# Side-chain swaps in a minibinder against an NlpC/P60 family protein

The target is an NlpC/P60 family protein from Burkholderiaceae.

Target sequence: MNDRIVTRKQFVAEARTWMDTPFKMQGRLKGVGVDCAGLIIETARVLGLTEFDYTAYRRPKGDMMREFADDLMDPIRADEADAADVMLFRWGNHSTHIALLTGPRSVIHAHAPNRKVVEHDLSDDMLRFLERAYHIRGIV

Starting binder sequence: SSEEVFRYAELAVRYVRQGRPVTEVKAATKRAVSLAERGLADIEELLEAEEILEEALDDMDFEEYYEYGEAIAIAKLRIEEVRKALQ

Computed backbone of the complex, before any changes:
Amino acid sequence: MNDRIVTRKQFVAEARTWMDTPFKMQGRLKGVGVDCAGLIIETARVLGLTEFDYTAYRRPKGDMMREFADDLMDPIRADEADAADVMLFRWGNHSTHIALLTGPRSVIHAHAPNRKVVEHDLSDDMLRFLERAYHIRGIV
Amino acid sequence: SSEEVFRYAELAVRYVRQGRPVTEVKAATKRAVSLAERGLADIEELLEAEEILEEALDDMDFEEYYEYGEAIAIAKLRIEEVRKALQ
């Protein structure tokens, strides 16, 4: 039984401590390197949300990011998504991205094109690639 | 002008294949999209631009997807929307 309450505000505040951490595939170290899933996984781990599965990178080829998200989080409607919820975007069959909401129209994420963790407003263009939104289990 | 949308889409794909900075890929895709949205291409040119952008997405490895996937996908979507508005 988890006696700890993790609020949306607490989760976002912890994620923001990763700002400017360089992007690195499979990275898990604040200030050194982190990838899109890693930001969310490590934020949850630091706050004691122990239900996350670290084996996502061991799954067969295909929809690894989608399967990771579906296994660890609860799908929600996109119009209900708010701070500390998660959005999965799909650029192509194997090209997906995961970002943490900091508000209804803003995200923090480890973003390879920006080469680091950044926070910014979601553009309409990006939202058109939204595949699914999620609530992280254990957040209130 | 004829073929400019396709030329910039092709340039963006070439930059991806060369491993150039994503800022250069974005500049090429934004130019292609801007020209398309100004009505400077017919349906056939827009389809050709969409096809090479889609082929680039299909051909990317995982590292290329992280670096370039978003820019190429947005360009394809925006060009597709222009084409559908003409049909």

All structures and binding outcomes here are computed predictions, not laboratory measurements.

## Asp58Leu + Glu70Asp

The starting binder serves as the template until a variant improves on it. Asp58Leu + Glu70Asp is strongly disfavored by the calculation. In the template, Asp58 grazes target Asn93, while Glu70 lies against target Trp91 and hydrogen-bonds to target His111. The variant cannot be placed reliably, and the effects of its two swaps cannot be separated.

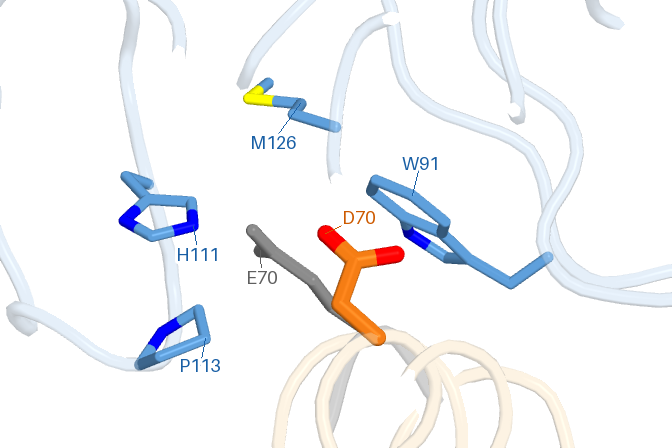
Glu70Asp, overlaid on the template's pose near target Trp91 and His111, with the old side chain gray, the new one orange and target residues blue. In every panel, a dashed line is a polar contact in that particular model; the text counts only contacts that most of the models share.

## Tyr66Leu

The calculation disfavors Tyr66Leu. The template's tyrosine rests against target Phe23 and Met25, whereas the leucine variant has no dependable binding geometry. A shorter, branched side chain may fail to reach across this nonpolar patch.

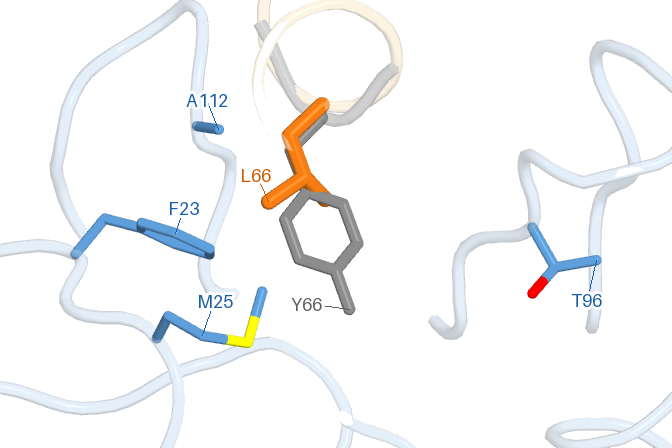
Tyr66Leu beside target Phe23, Met25, Thr96 and Ala112.

## Glu67Gln + Ala73Trp

Glu67Gln + Ala73Trp is heavily disfavored. Binder Glu67 forms a salt bridge with target Arg115, and binder Ala73 fits against target Trp91 and Phe129. The variant removes the charge from one site and adds great bulk at the other, and no reliable complex emerges. Either change could be responsible.

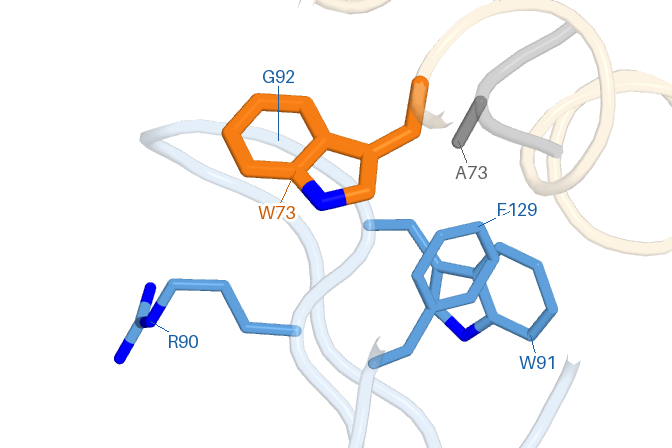
Ala73Trp near target Arg90, Trp91, Gly92 and Phe129.

## Ala73Tyr + Ile74Phe

Ala73Tyr + Ile74Phe is disfavored by a wide margin. In the template, Ala73 meets target Trp91 and Phe129, and Ile74 meets target Asp125 and Phe129. Two added rings may crowd this already aromatic surface, although the variant's placement is too uncertain to show a particular clash.

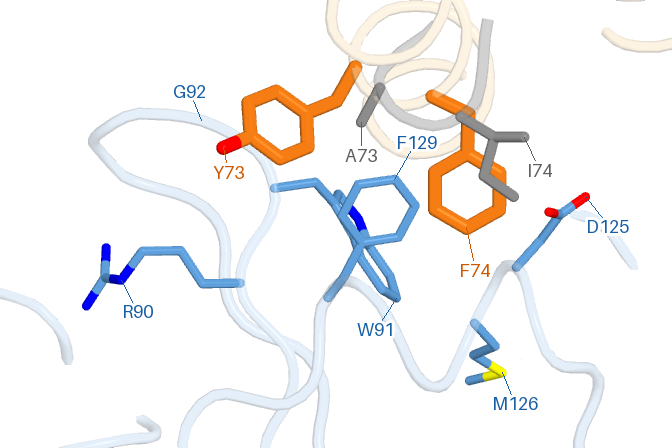
Ala73Tyr + Ile74Phe among target Trp91, Asp125, Met126 and Phe129.

## Glu70Met + Glu81Tyr

The calculation strongly disfavors Glu70Met + Glu81Tyr. Methionine is a poor substitute in the hydrogen bond from binder Glu70 to target His111, and tyrosine cannot reproduce the salt bridge from binder Glu81 to target Arg128. The variant yields no trustworthy complex, and neither swap can be singled out.

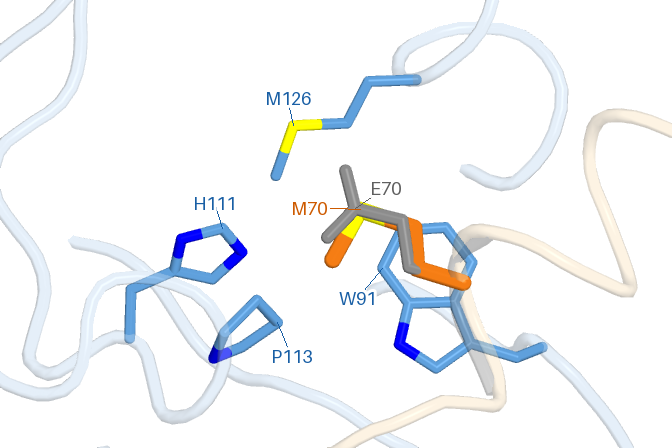
Glu70Met, overlaid on the template's pose, with target Trp91, His111, Pro113 and Met126.

## Glu70His

Glu70His is neither favored nor disfavored, so the template stands. Histidine stays against target Trp91 but exchanges the hydrogen bond to target His111 for one to the backbone of target Asp125, and also touches target Phe129. Nearby, binder Tyr65 gains contacts with target Trp91 and Gly92, while binder Tyr66 leaves target Phe23. The gains and losses appear to balance.

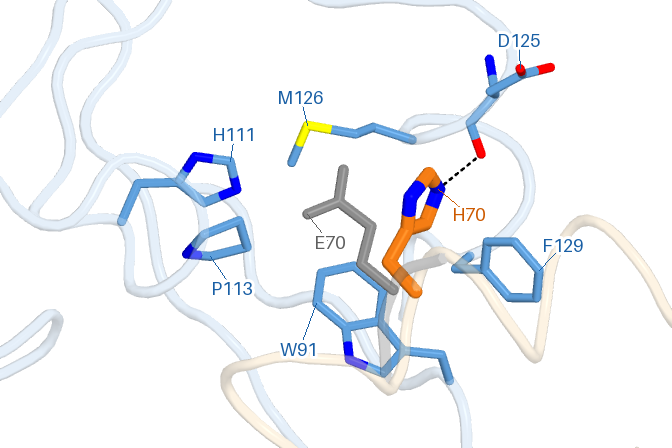
Glu70His with target Trp91, His111, Asp125 and Phe129.

## Glu81Asp

Glu81Asp is favored by the calculation, and this variant becomes the template. Both acids form a salt bridge with target Arg128, so the contacts do not explain the gain. Aspartate, one methylene shorter, may simply hold the charge in a better position.

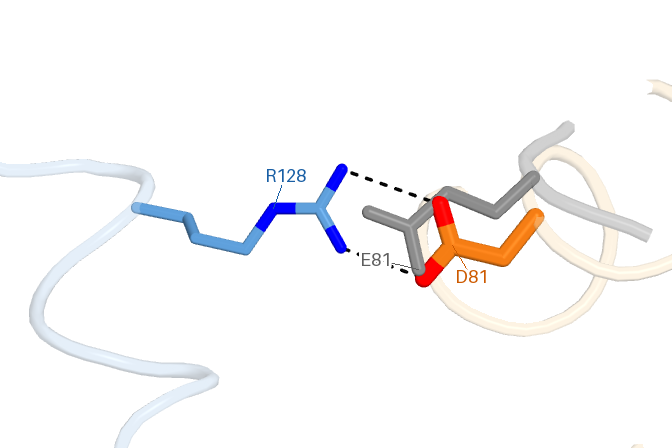
Glu81Asp beside target Arg128.

## Ala73Leu

Ala73Leu is sharply disfavored. Alanine sets only a methyl group against target Trp91 and Phe129, and with leucine there the binder has no well-defined placement. This swap isolates position 73 and, together with the tryptophan and tyrosine variants, suggests a shortage of space. A hydrophobic surface does not always accept a larger hydrophobic partner.

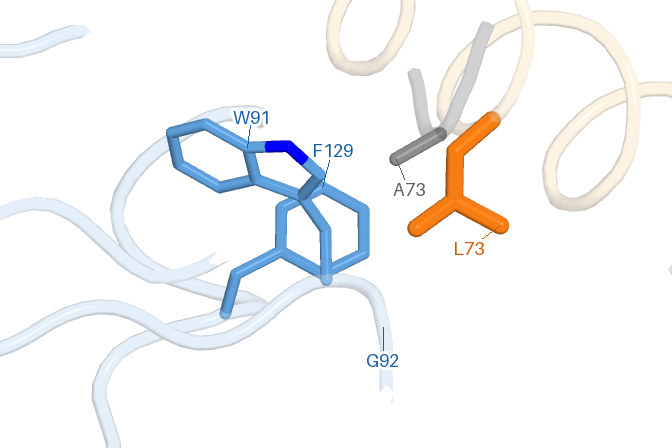
Ala73Leu near target Trp91, Gly92 and Phe129.

## Phe6Arg + Tyr65Leu

The calculation favors Phe6Arg + Tyr65Leu, and both swaps enter the template. Binder position 6 makes no lasting target contact with either side chain. At position 65, tyrosine touches target His94 and Ser95, while leucine touches target Trp91, His94 and Thr96. Binder Asp58 also gains a hydrogen bond to target Asn93. A better fit along this target loop is plausible, but Arg6 could contribute through the binder's own fold.

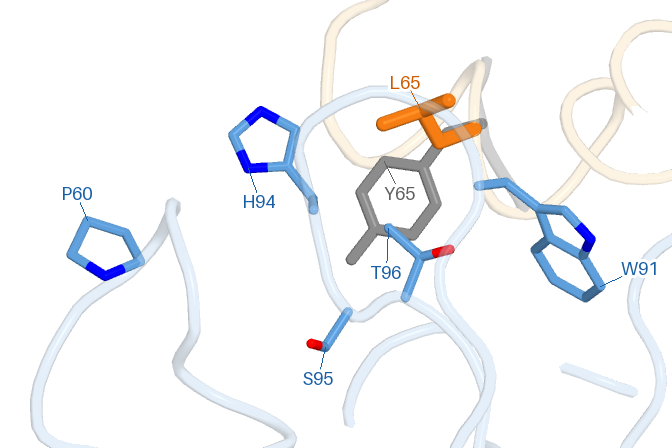
Tyr65Leu alongside target Trp91, His94, Ser95 and Thr96.

## Glu70Pro

Glu70Pro is strongly disfavored by the calculation. Proline still touches target Trp91 but cannot hydrogen-bond to target His111. Binder Val22 loses contact with target Pro113, while binder Tyr66 picks up target Ala112. Lacking a backbone amide hydrogen, proline may also disturb the binder's fourth helix, which carries most of the interface.

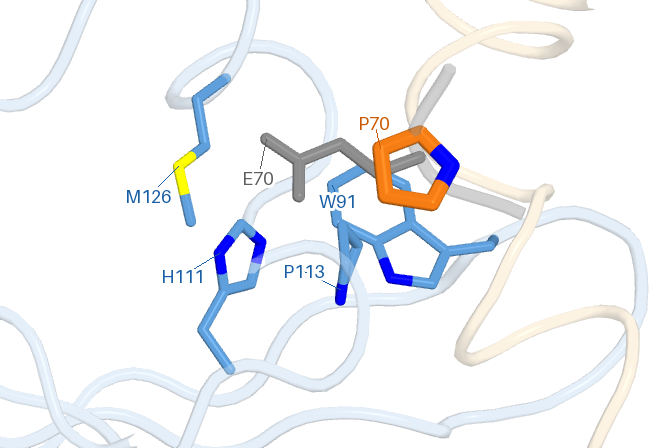
Glu70Pro with target Trp91, His111, Pro113 and Met126.

## Phe62Ile

The calculation is largely indifferent to Phe62Ile, and the template keeps phenylalanine. The side chain trades contact with target Met25 for target Pro60 and Thr96, and binder Tyr66 loses touch with target Cys36. One set of packing partners seems about as serviceable as the other.

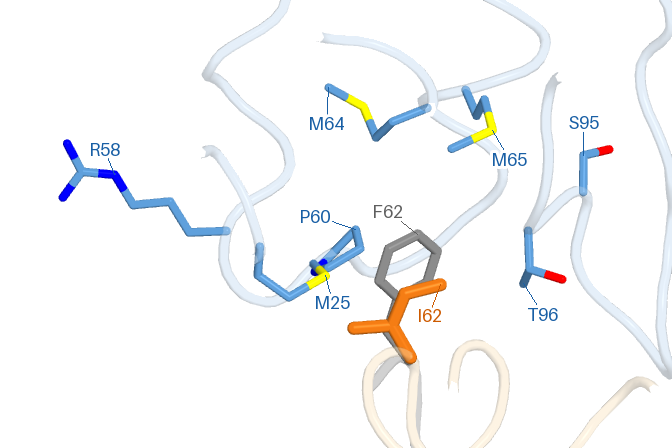
Phe62Ile amid target residues including Met25, Pro60 and Thr96.

## Leu65Gln

Leu65Gln makes little difference to the calculation and is not retained. Leucine's contacts with target Trp91, His94 and Thr96 give way to contacts with target His94 and Ser95, and binder Asp58 loses its hydrogen bond to target Asn93. The contacts that arrived with leucine thus appear dispensable, a caution against crediting them for the earlier gain.

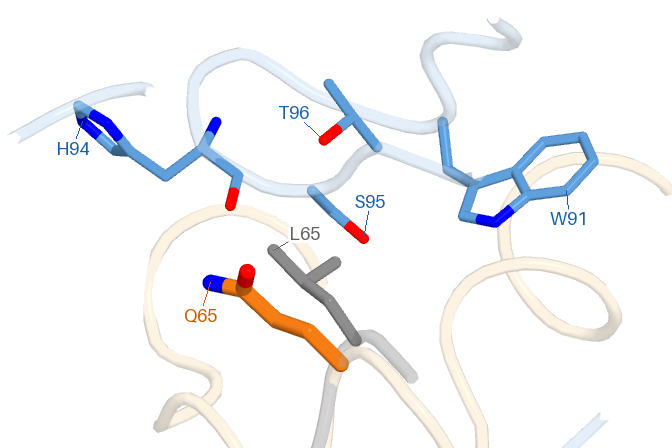
Leu65Gln next to target Trp91, His94, Ser95 and Thr96.

## Glu70Asp

On its own, Glu70Asp is heavily disfavored. Aspartate keeps the charge and the contact with target Trp91 but loses the hydrogen bond to target His111. The same shortening that helps at binder position 81 is costly here. Since histidine is tolerated and bonds elsewhere, position 70 seems to need enough reach to find a polar partner.

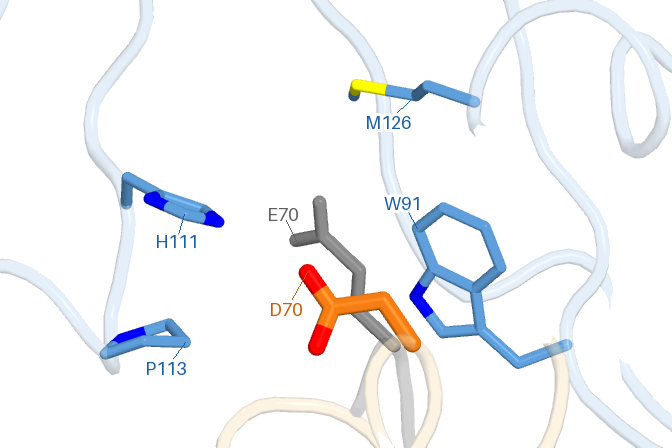
Glu70Asp with target Trp91, His111, Pro113 and Met126.

## Tyr66Trp

Tyr66Trp is favored and joins the template. Tryptophan keeps tyrosine's contacts with target Phe23, Met25 and Cys36, extends to target Asp35 and Thr96, and hydrogen-bonds to the backbone of that threonine. The broad indole ring and its NH donor probably suit this partly polar pocket, outweighing the contact lost between binder Phe62 and target Met25.

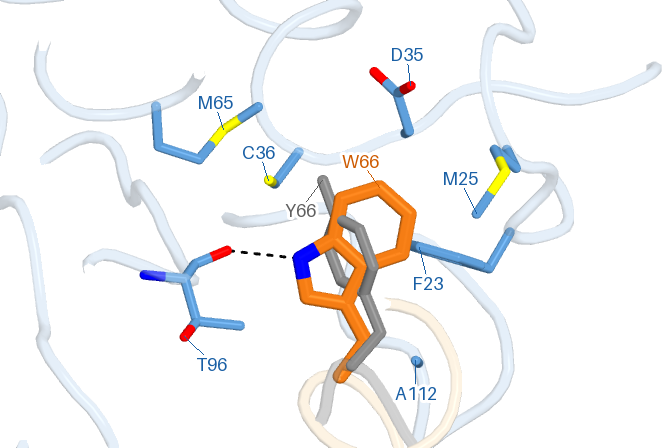
Tyr66Trp among target Phe23, Met25, Asp35, Cys36 and Thr96.

## Trp66Met + Asp81Tyr

Trp66Met + Asp81Tyr comes out about level with the template, which is unchanged. Methionine retains only target Met25 and Thr96, without the backbone hydrogen bond, and tyrosine replaces the salt bridge to target Arg128 with a hydrogen bond. Meanwhile, binder Leu65 gains contact with target Trp91 and Gly92, and binder Asp58 makes a backbone hydrogen bond with target Asn93. These gains may offset the losses, but each swap's separate effect is unknown.

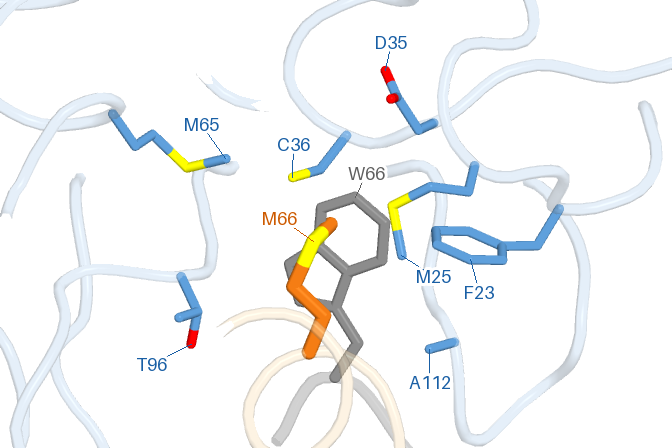
Trp66Met with target Phe23, Met25, Asp35, Cys36 and Thr96.

## Phe62Leu + Glu70Gln

The calculation favors Phe62Leu + Glu70Gln, and both swaps are carried forward. In the template, Phe62 lies against target Lys61, Met65 and Thr96. Leucine instead meets target Tyr57 and Thr96, and binder Trp66 now reaches that tyrosine too. Binder Gln70 preserves the contact with target Trp91 and the hydrogen bond to target His111, so a negative charge appears unnecessary there. The gain cannot be assigned to either swap alone.

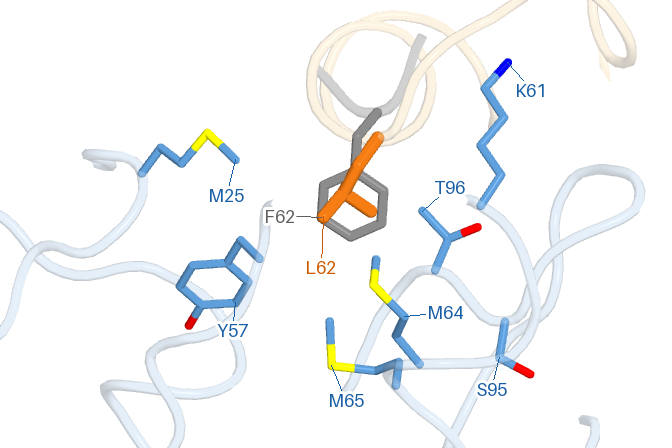
Phe62Leu near target Tyr57, Lys61, Met65 and Thr96.

## Leu57Phe + Gly69Ile

Leu57Phe + Gly69Ile is strongly disfavored. In the template, both residues only brush target Trp91, and Leu57 also grazes target Gly92. The variant has no reliable placement. Either enlargement may crowd the target loop or the binder's own helices, since light contact need not mean spare room.

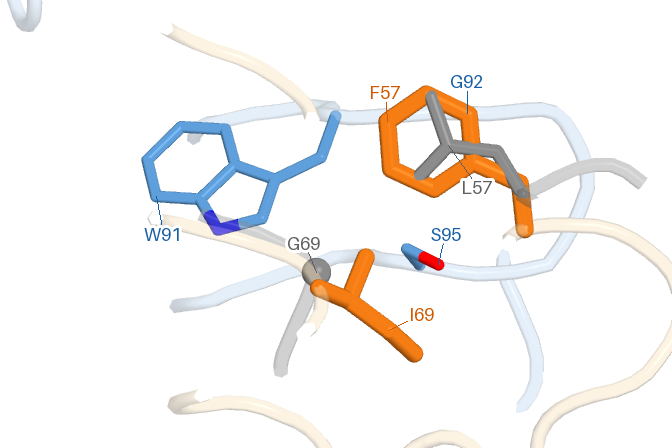
Leu57Phe + Gly69Ile beside target Trp91, Gly92 and Ser95.

## The resulting binder

The best design carries Phe6Arg + Phe62Leu + Tyr65Leu + Tyr66Trp + Glu70Gln + Glu81Asp. The calculation strongly favors it over the start and predicts its interface with confidence.

Final binder sequence: SSEEVRRYAELAVRYVRQGRPVTEVKAATKRAVSLAERGLADIEELLEAEEILEEALDDMDLEELWEYGQAIAIAKLRIEDVRKALQ

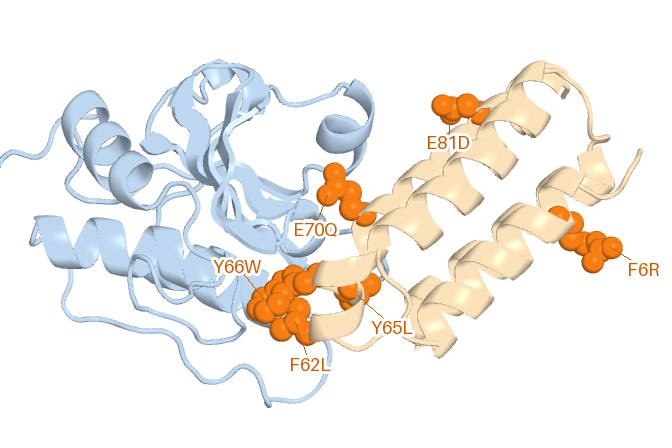
The whole final complex, with the target pale blue, the binder pale orange and side chains that differ from the start as orange spheres.

## What this target asks of a binder

The predictions favor an interface carried by the binder's fourth helix. At position 66 they prefer tryptophan to tyrosine, and tyrosine to leucine, against target Phe23 and Met25, though methionine is tolerated alongside binder Tyr81. At position 70 they favor a polar side chain long enough to lie against target Trp91 and still form a hydrogen bond: glutamine, glutamate or histidine. Position 73 does best as alanine, and at position 81 aspartate is preferred to glutamate opposite target Arg128. Positions 62 and 65 are more permissive, with leucine serving at both.

The best design also keeps salt bridges from binder Glu67 and Arg78 to target Arg115 and Asp125, respectively, and packing through binder Val22, Ile74 and Leu77, although no variant tests any of these alone.

The predictions argue against aspartate or proline at position 70, bulk at position 73, and enlarging positions 57 and 69 together. Overall, they favor a broad side chain near target Phe23 and Met25, with compact packing and a well-placed hydrogen bond around target Trp91.